Minibinder mutations against a KOW domain-containing protein

A tyrosine on one of the target's strands sits in the middle of the binding site, with arginines and lysines scattered around it. The target is a eukaryotic KOW domain-containing protein, and the binder is a 72-residue chain with three helices. All structures and effects described here are computed predictions, judged at the binding interface, and none is measured.

Target sequence: MVKVSPIVSSSRRKSRAAHFKAPSDQRRVIMSAPLSKELREKYNVRSIPIRKDDEVTIVRGSNKGREGKITSVYRLKYVVHVERVTRDKANGQSVPLGIHPSNVVITKLKLDKDREDILARSKVGRELAANNKVTA

Starting binder, the first parent sequence: GEEAEEELDAIEEALEEAKRPFGDLFDELSEALEESNEEPSEEAFEEVLQEALARNPDFVRALQALEAFESQ

The two are predicted to dock like this:
Amino acid sequence: MVKVSPIVSSSRRKSRAAHFKAPSDQRRVIMSAPLSKELREKYNVRSIPIRKDDEVTIVRGSNKGREGKITSVYRLKYVVHVERVTRDKANGQSVPLGIHPSNVVITKLKLDKDREDILARSKVGRELAANNKVTA
Amino acid sequence: GEEAEEELDAIEEALEEAKRPFGDLFDELSEALEESNEEPSEEAFEEVLQEALARNPDFVRALQALEAFESQ
């Protein structure tokens, strides 16, 4: 019984079901990976949505200690594929393993204009918290 | 102010810690799917995510704290 929904139809339950009206924000947080200590100090950013071509180290799970470049990001499946991190099928074929971004640490960022914009917005958001939001 | 930045750092740290159960869950799911040679739908992954969120109050709490911080 892994898929049985509650039978309830009250308006409050409809409101709870609607809490996913902005799922991309939750997905973005879930699909973010922590930066290495060096990168956090360099960019003053703790984590960032993971991206293809970032270099990462796997820090948890059976592949702990492996390093590689992100080859694919599957936001709908909540996993990434890391270069050379594969599993052998029974027929001898290697297939990529799905690794959740919470199990990796970004060691090198792929920088382009989009990535620099993301980093700049994160820095501006922290500065706005310091200056323009309700005084803490 | 400086206290607001410290609050944001603490919220982000809590989110990082609370994301660990998702890593375990999605690693297990990925391995099981490769064993069955079956590709689940996007809705199936979303249902797993919702179940994981329901079982992980620390993540929900930390996410709510971030939302409250950002709307202040």

The first design pairs E42W with F45D in helix 2 and is expected to hurt. In the parent, E42 rests on the target's L76 and F45 on its K77, but the variant cannot be placed reliably. Added bulk at 42 or a charge replacing the ring at 45 could be responsible.

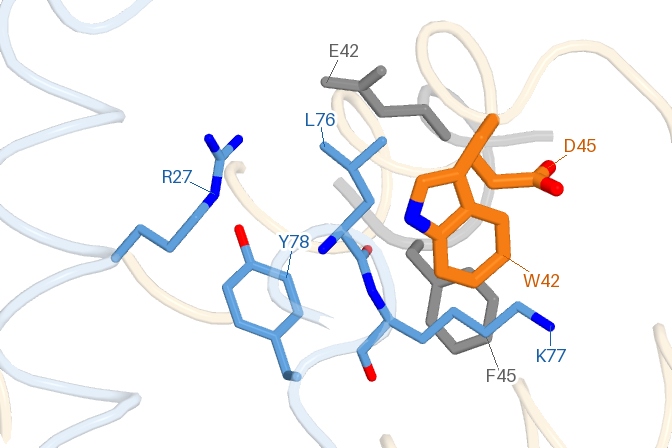
E42W and F45D near target R27, L76, K77 and Y78, with old side chains gray, new ones orange and target residues blue. The close-ups each come from a single predicted structure, whose polar contacts are dashed; the text counts only contacts that most of the models share.

E16K in helix 1, together with F69H in helix 3, is also expected to hurt. E16 forms a salt bridge with the target's R46, and F69 touches its A129. Lysine would put like charges together, and histidine is more polar than phenylalanine, but the binding mode becomes too uncertain to separate the two.

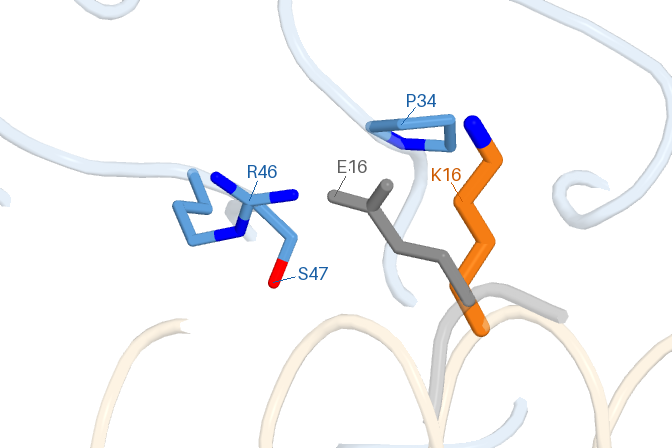
E16K beside target P34, R46 and S47.

On its own, F45A is expected to hurt, and no dependable complex emerges. Alanine probably cannot reach the hydrocarbon stem of the target's K77 as the ring does.

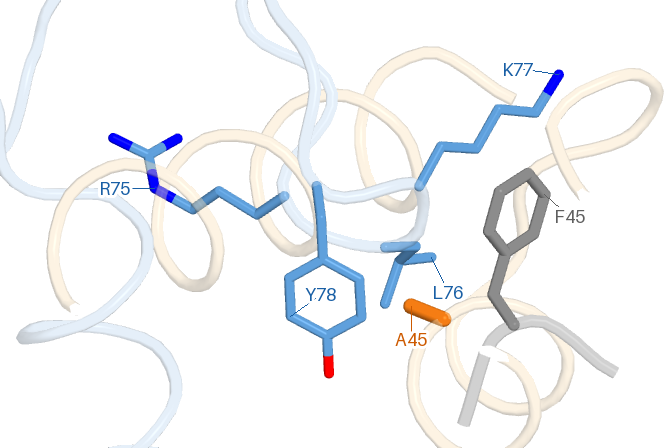
F45A overlaid on the parent's bound position, with target R75, L76, K77 and Y78.

E16V is expected to make little difference. Valine gives up the salt bridge to the target's R46 and finds no lasting partner, so that bridge appears dispensable.

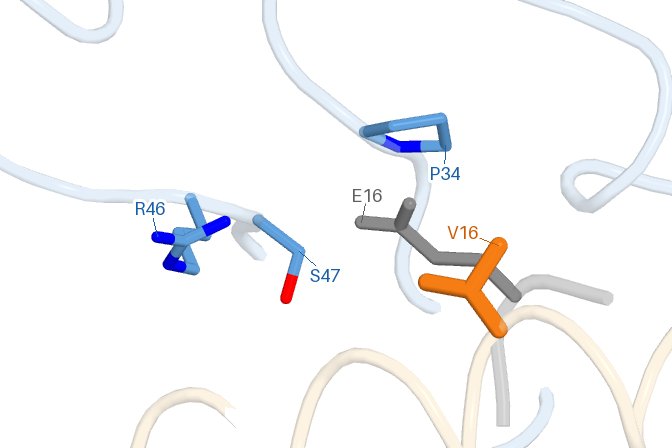
E16V with target P34, R46 and S47.

R20H, in helix 1, is expected to help greatly. The arginine lies against the target's R60, positive charge beside positive charge. Histidine keeps the contact while being mostly neutral, which likely relieves repulsion. The binder's G23 backbone also gains a hydrogen bond to target N103, and its E34 a salt bridge to target K89. This design becomes the parent sequence.

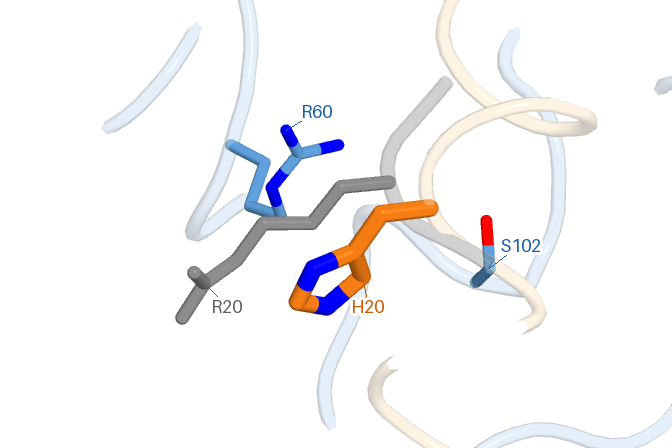
R20H next to target R60 and S102.

Combining G1S at the N-terminus with E5M in helix 1 is expected to hurt badly. Both original residues graze the target's A130, and E5 also brushes its R126. Such light contacts do not explain why the variant has no reliable placement.

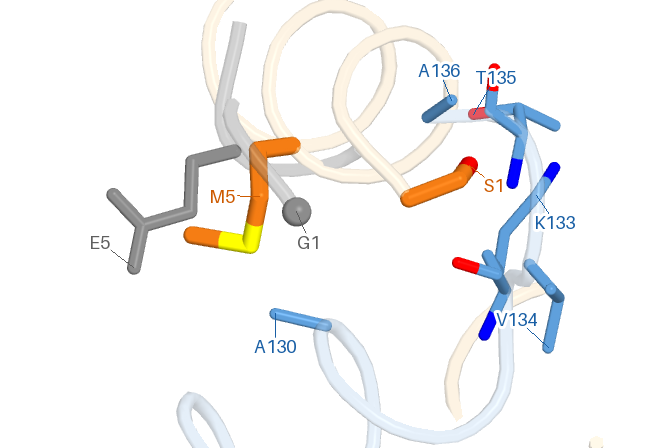
G1S and E5M overlaid on the parent's bound position, with target A130, K133, V134, T135 and A136.

The next design carries E5V, E12Y and F22K in helix 1 and E51S in helix 2, and it is expected to hurt severely. E5 is peripheral and E51 has no regular partner, but E12 bridges to the target's R126 and lies against its R46, while F22 covers its I30. Losing an acid and putting a charge at a hydrophobic contact are plausible causes, though the complex is too uncertain to tell.

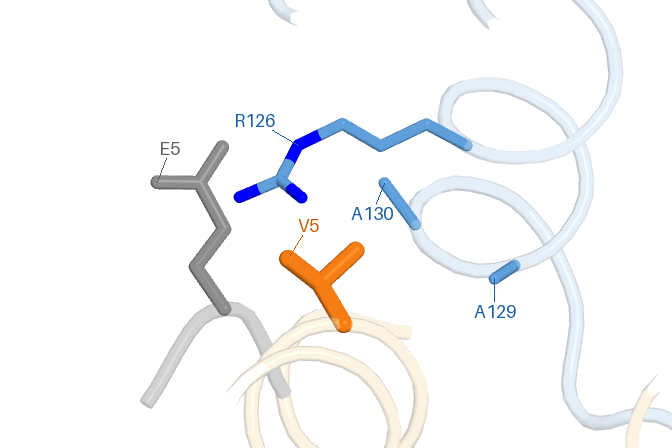
E5V near target R126, A129 and A130.

Together, G1S, F22I, L29A and N37E are expected to hurt. S1 reaches the target's V134, but I22 leaves its I30 and only skims its H100. Position 29 in helix 1 has no stable contact either way, and loop position 37 loses a faint one with target K89, as the E34 salt bridge to that lysine also goes. K19 gains contact with target S102. Losing the ring at 22 may matter, but it is not tested alone.

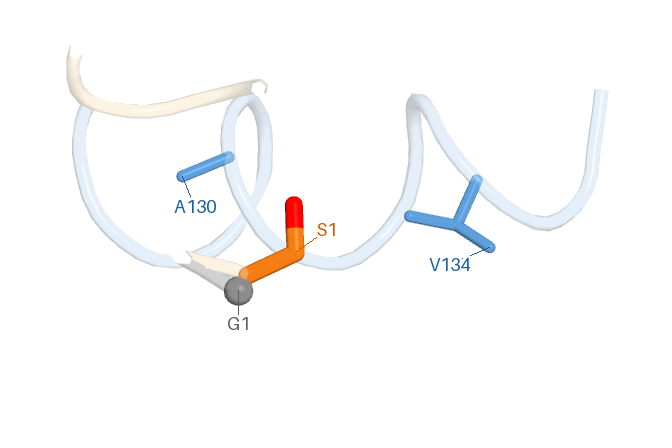
G1S with target A130 and V134.

E47R, in helix 2, is expected to help. The glutamate only brushes the target's S11, R12 and S15, and the arginine makes no persistent contact, so the contacts do not explain the gain. The mutation joins the parent sequence.

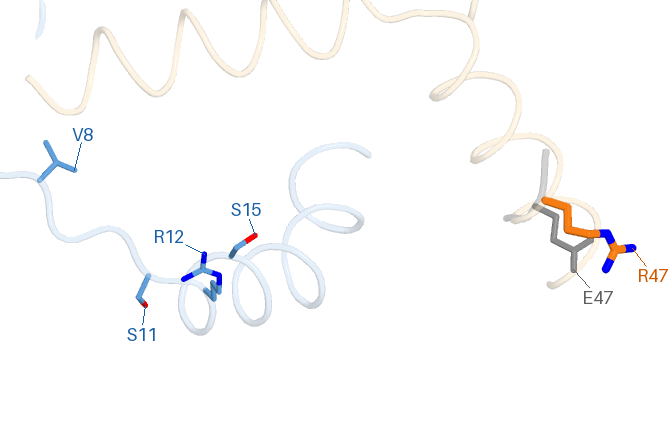
E47R near target V8, S11, R12 and S15.

L8M in helix 1 with N37D is expected to hurt greatly. Methionine lies on the target's R126 just as leucine does, position 37 loses its light touch on target K89, and the binder's E7 gains a salt bridge to target K133. These modest shifts leave so large a drop unexplained.

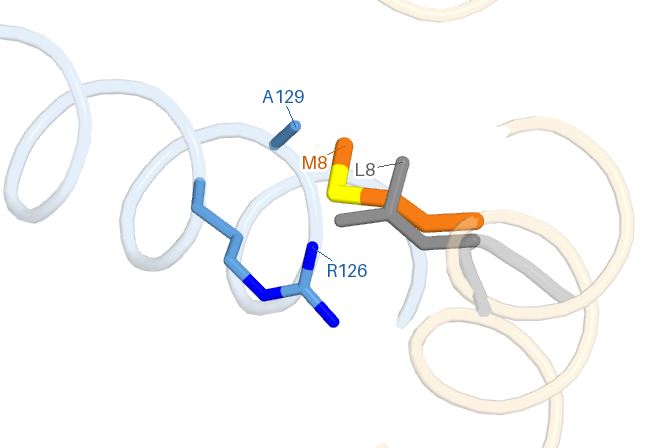
L8M beside target R126 and A129.

Pairing G1S with E67R in helix 3 is expected to help. Serine keeps the backbone hydrogen bond that glycine makes to the target's A130. E67 has no regular partner, whereas R67 forms a salt bridge with target D25, an acid in a largely basic site. E7 again bridges to target K133. The new charge pair at 67 is a likely contributor, though not isolated, and both mutations carry forward.

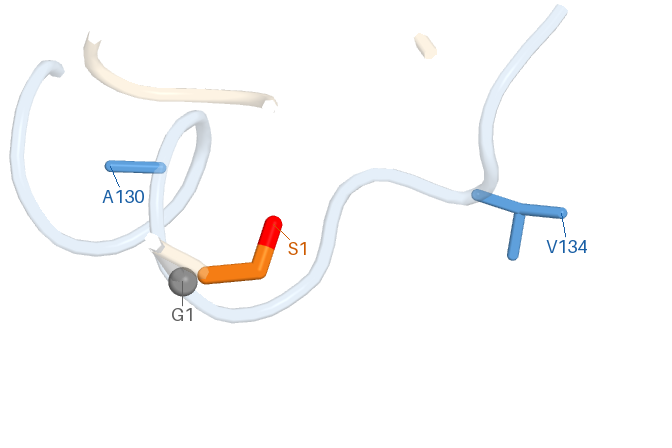
G1S next to target A130 and V134.

H20R with E28R, both in helix 1, is expected to hurt. Position 28 stays clear of the target, but R20 again crowds the positive charge of target R60. The binder's D24 loses its salt bridge to R60, K19 loses a backbone hydrogen bond to target S102, and helix 2 contacts shift. This fits the earlier inference of repulsion at 20.

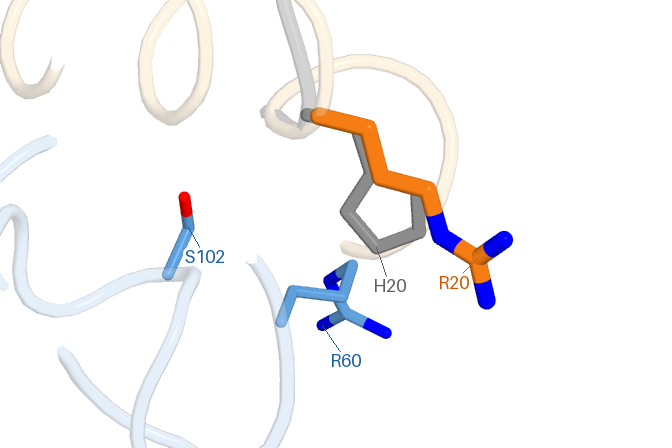
H20R with target R60 and S102.

A design with D27M in helix 1 and F45M is expected to hurt badly. D27 hydrogen-bonds to the target's N103 and the backbone of its H100, bonds that methionine is poorly suited to replace. F45 also gives up its ring against target K77. With no trustworthy complex, the cost cannot be divided between them.

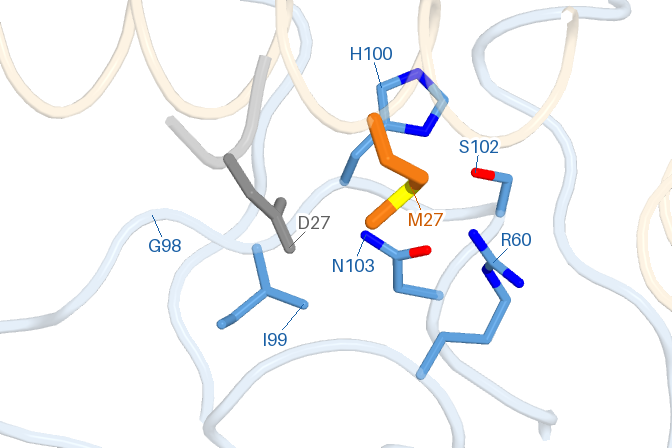
D27M overlaid on the parent's bound position, with target R60, G98, I99, H100, S102 and N103.

The single mutation S30L, in helix 1, is expected to hurt greatly. Serine sits lightly by the target's V79 and G98, whereas leucine presses on G98. K19 slips from target V29 to I30, L49 leaves target R27, and the E34 bridge to target K89 breaks. The larger side chain probably wedges the helix out of position.

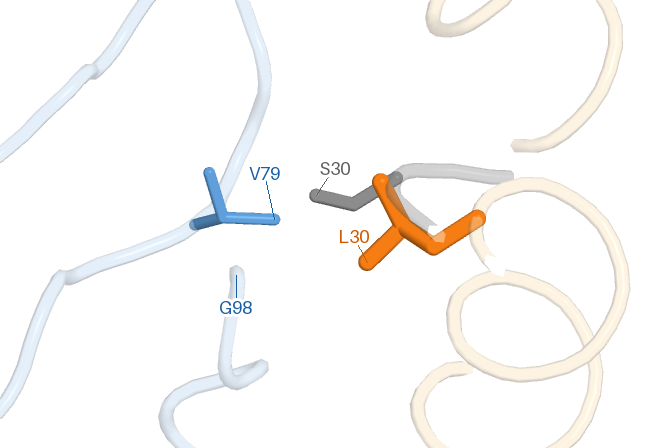
S30L against target V79 and G98.

The combination of D9E, F45M, D58A and A68E is expected to help. M45 spreads across the target's L76, K77 and Y78, where phenylalanine rests only on K77. In helix 1, E9 trades the salt bridge with target R126 for glancing contacts, while helix 3 positions 58 and 68 remain without steady partners. E16, S30 and L33 settle onto target P34, V79 and K77 respectively, and L49 leaves target Y78. No single mutation can take the credit, but methionine is evidently acceptable at 45, which points to D27M in the earlier pair. All four enter the parent sequence.

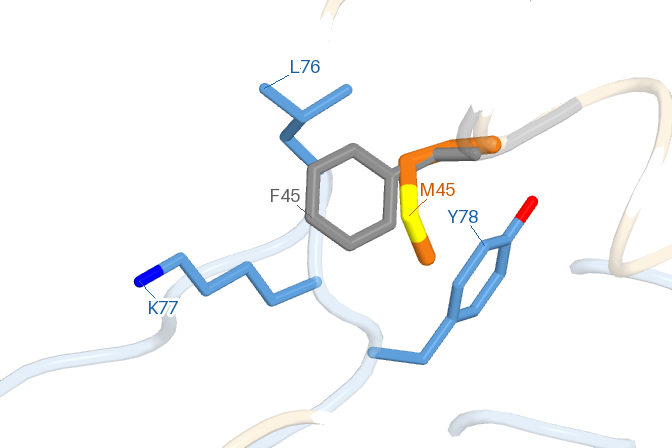
F45M with target L76, K77 and Y78.

E16A is expected to be roughly neutral. Alanine loses the contact with target P34 and the salt bridge to target R46, while L49 returns to target Y78. As with valine, the acid seems optional.

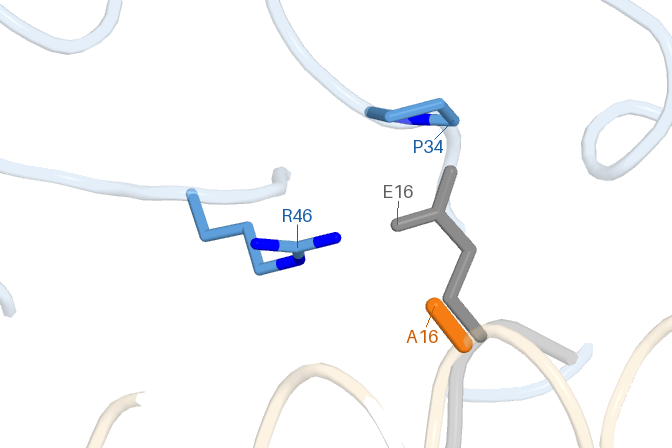
E16A near target P34 and R46.

With E13D in helix 1, little change is expected. Aspartate turns a faint contact with the target's R46 into a salt bridge, and E16 gains a hydrogen bond to target S47. Lost contacts of E16, K19 and M45 with target P34, S102 and Y78 may offset this. The parent sequence is kept.

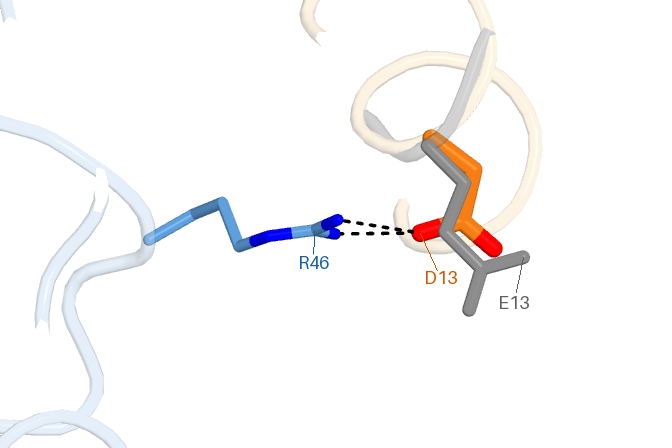
E13D beside target R46.

The best design overall carries G1S, D9E, R20H, F45M, E47R, D58A, E67R and A68E. It is predicted to be far better than the start, with a confidently modelled interface.

Final binder: SEEAEEELEAIEEALEEAKHPFGDLFDELSEALEESNEEPSEEAMERVLQEALARNPAFVRALQALREFESQ

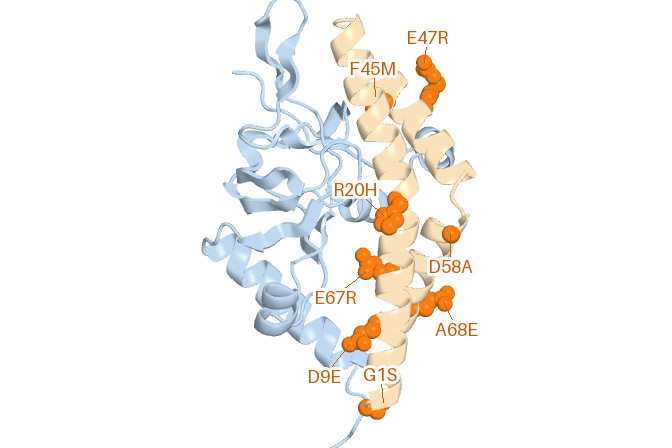
The final complex, with the target pale blue, the binder pale orange and side chains that differ from the start as orange spheres.

The predictions favor a binder that covers the target's nonpolar patches and complements the charges around them. Binder position 45 suits a sizable hydrophobic side chain over target L76, K77 and Y78. F22, F26, F59 and L63 supply further packing across target Q26, V29, I30, Y78 and H100. The clearest single preferences are histidine over arginine at 20, facing target R60, and a small serine over leucine at 30, by target V79 and G98.

The favored design also keeps K19 bonded to the backbone of target V29 and S32, and D27 bonded to target H100 and N103. Its acids at 12, 24, 34, 35 and 46 meet target R126, R60, K89, R87 and R27 respectively, and R67 meets target D25. Not every salt bridge counts, since those from 13 and 16 to target R46 change little. The predictions argue against positive charge at 20, bulk at 30 and a small side chain at 45 and, less certainly, against replacing F22 or D27.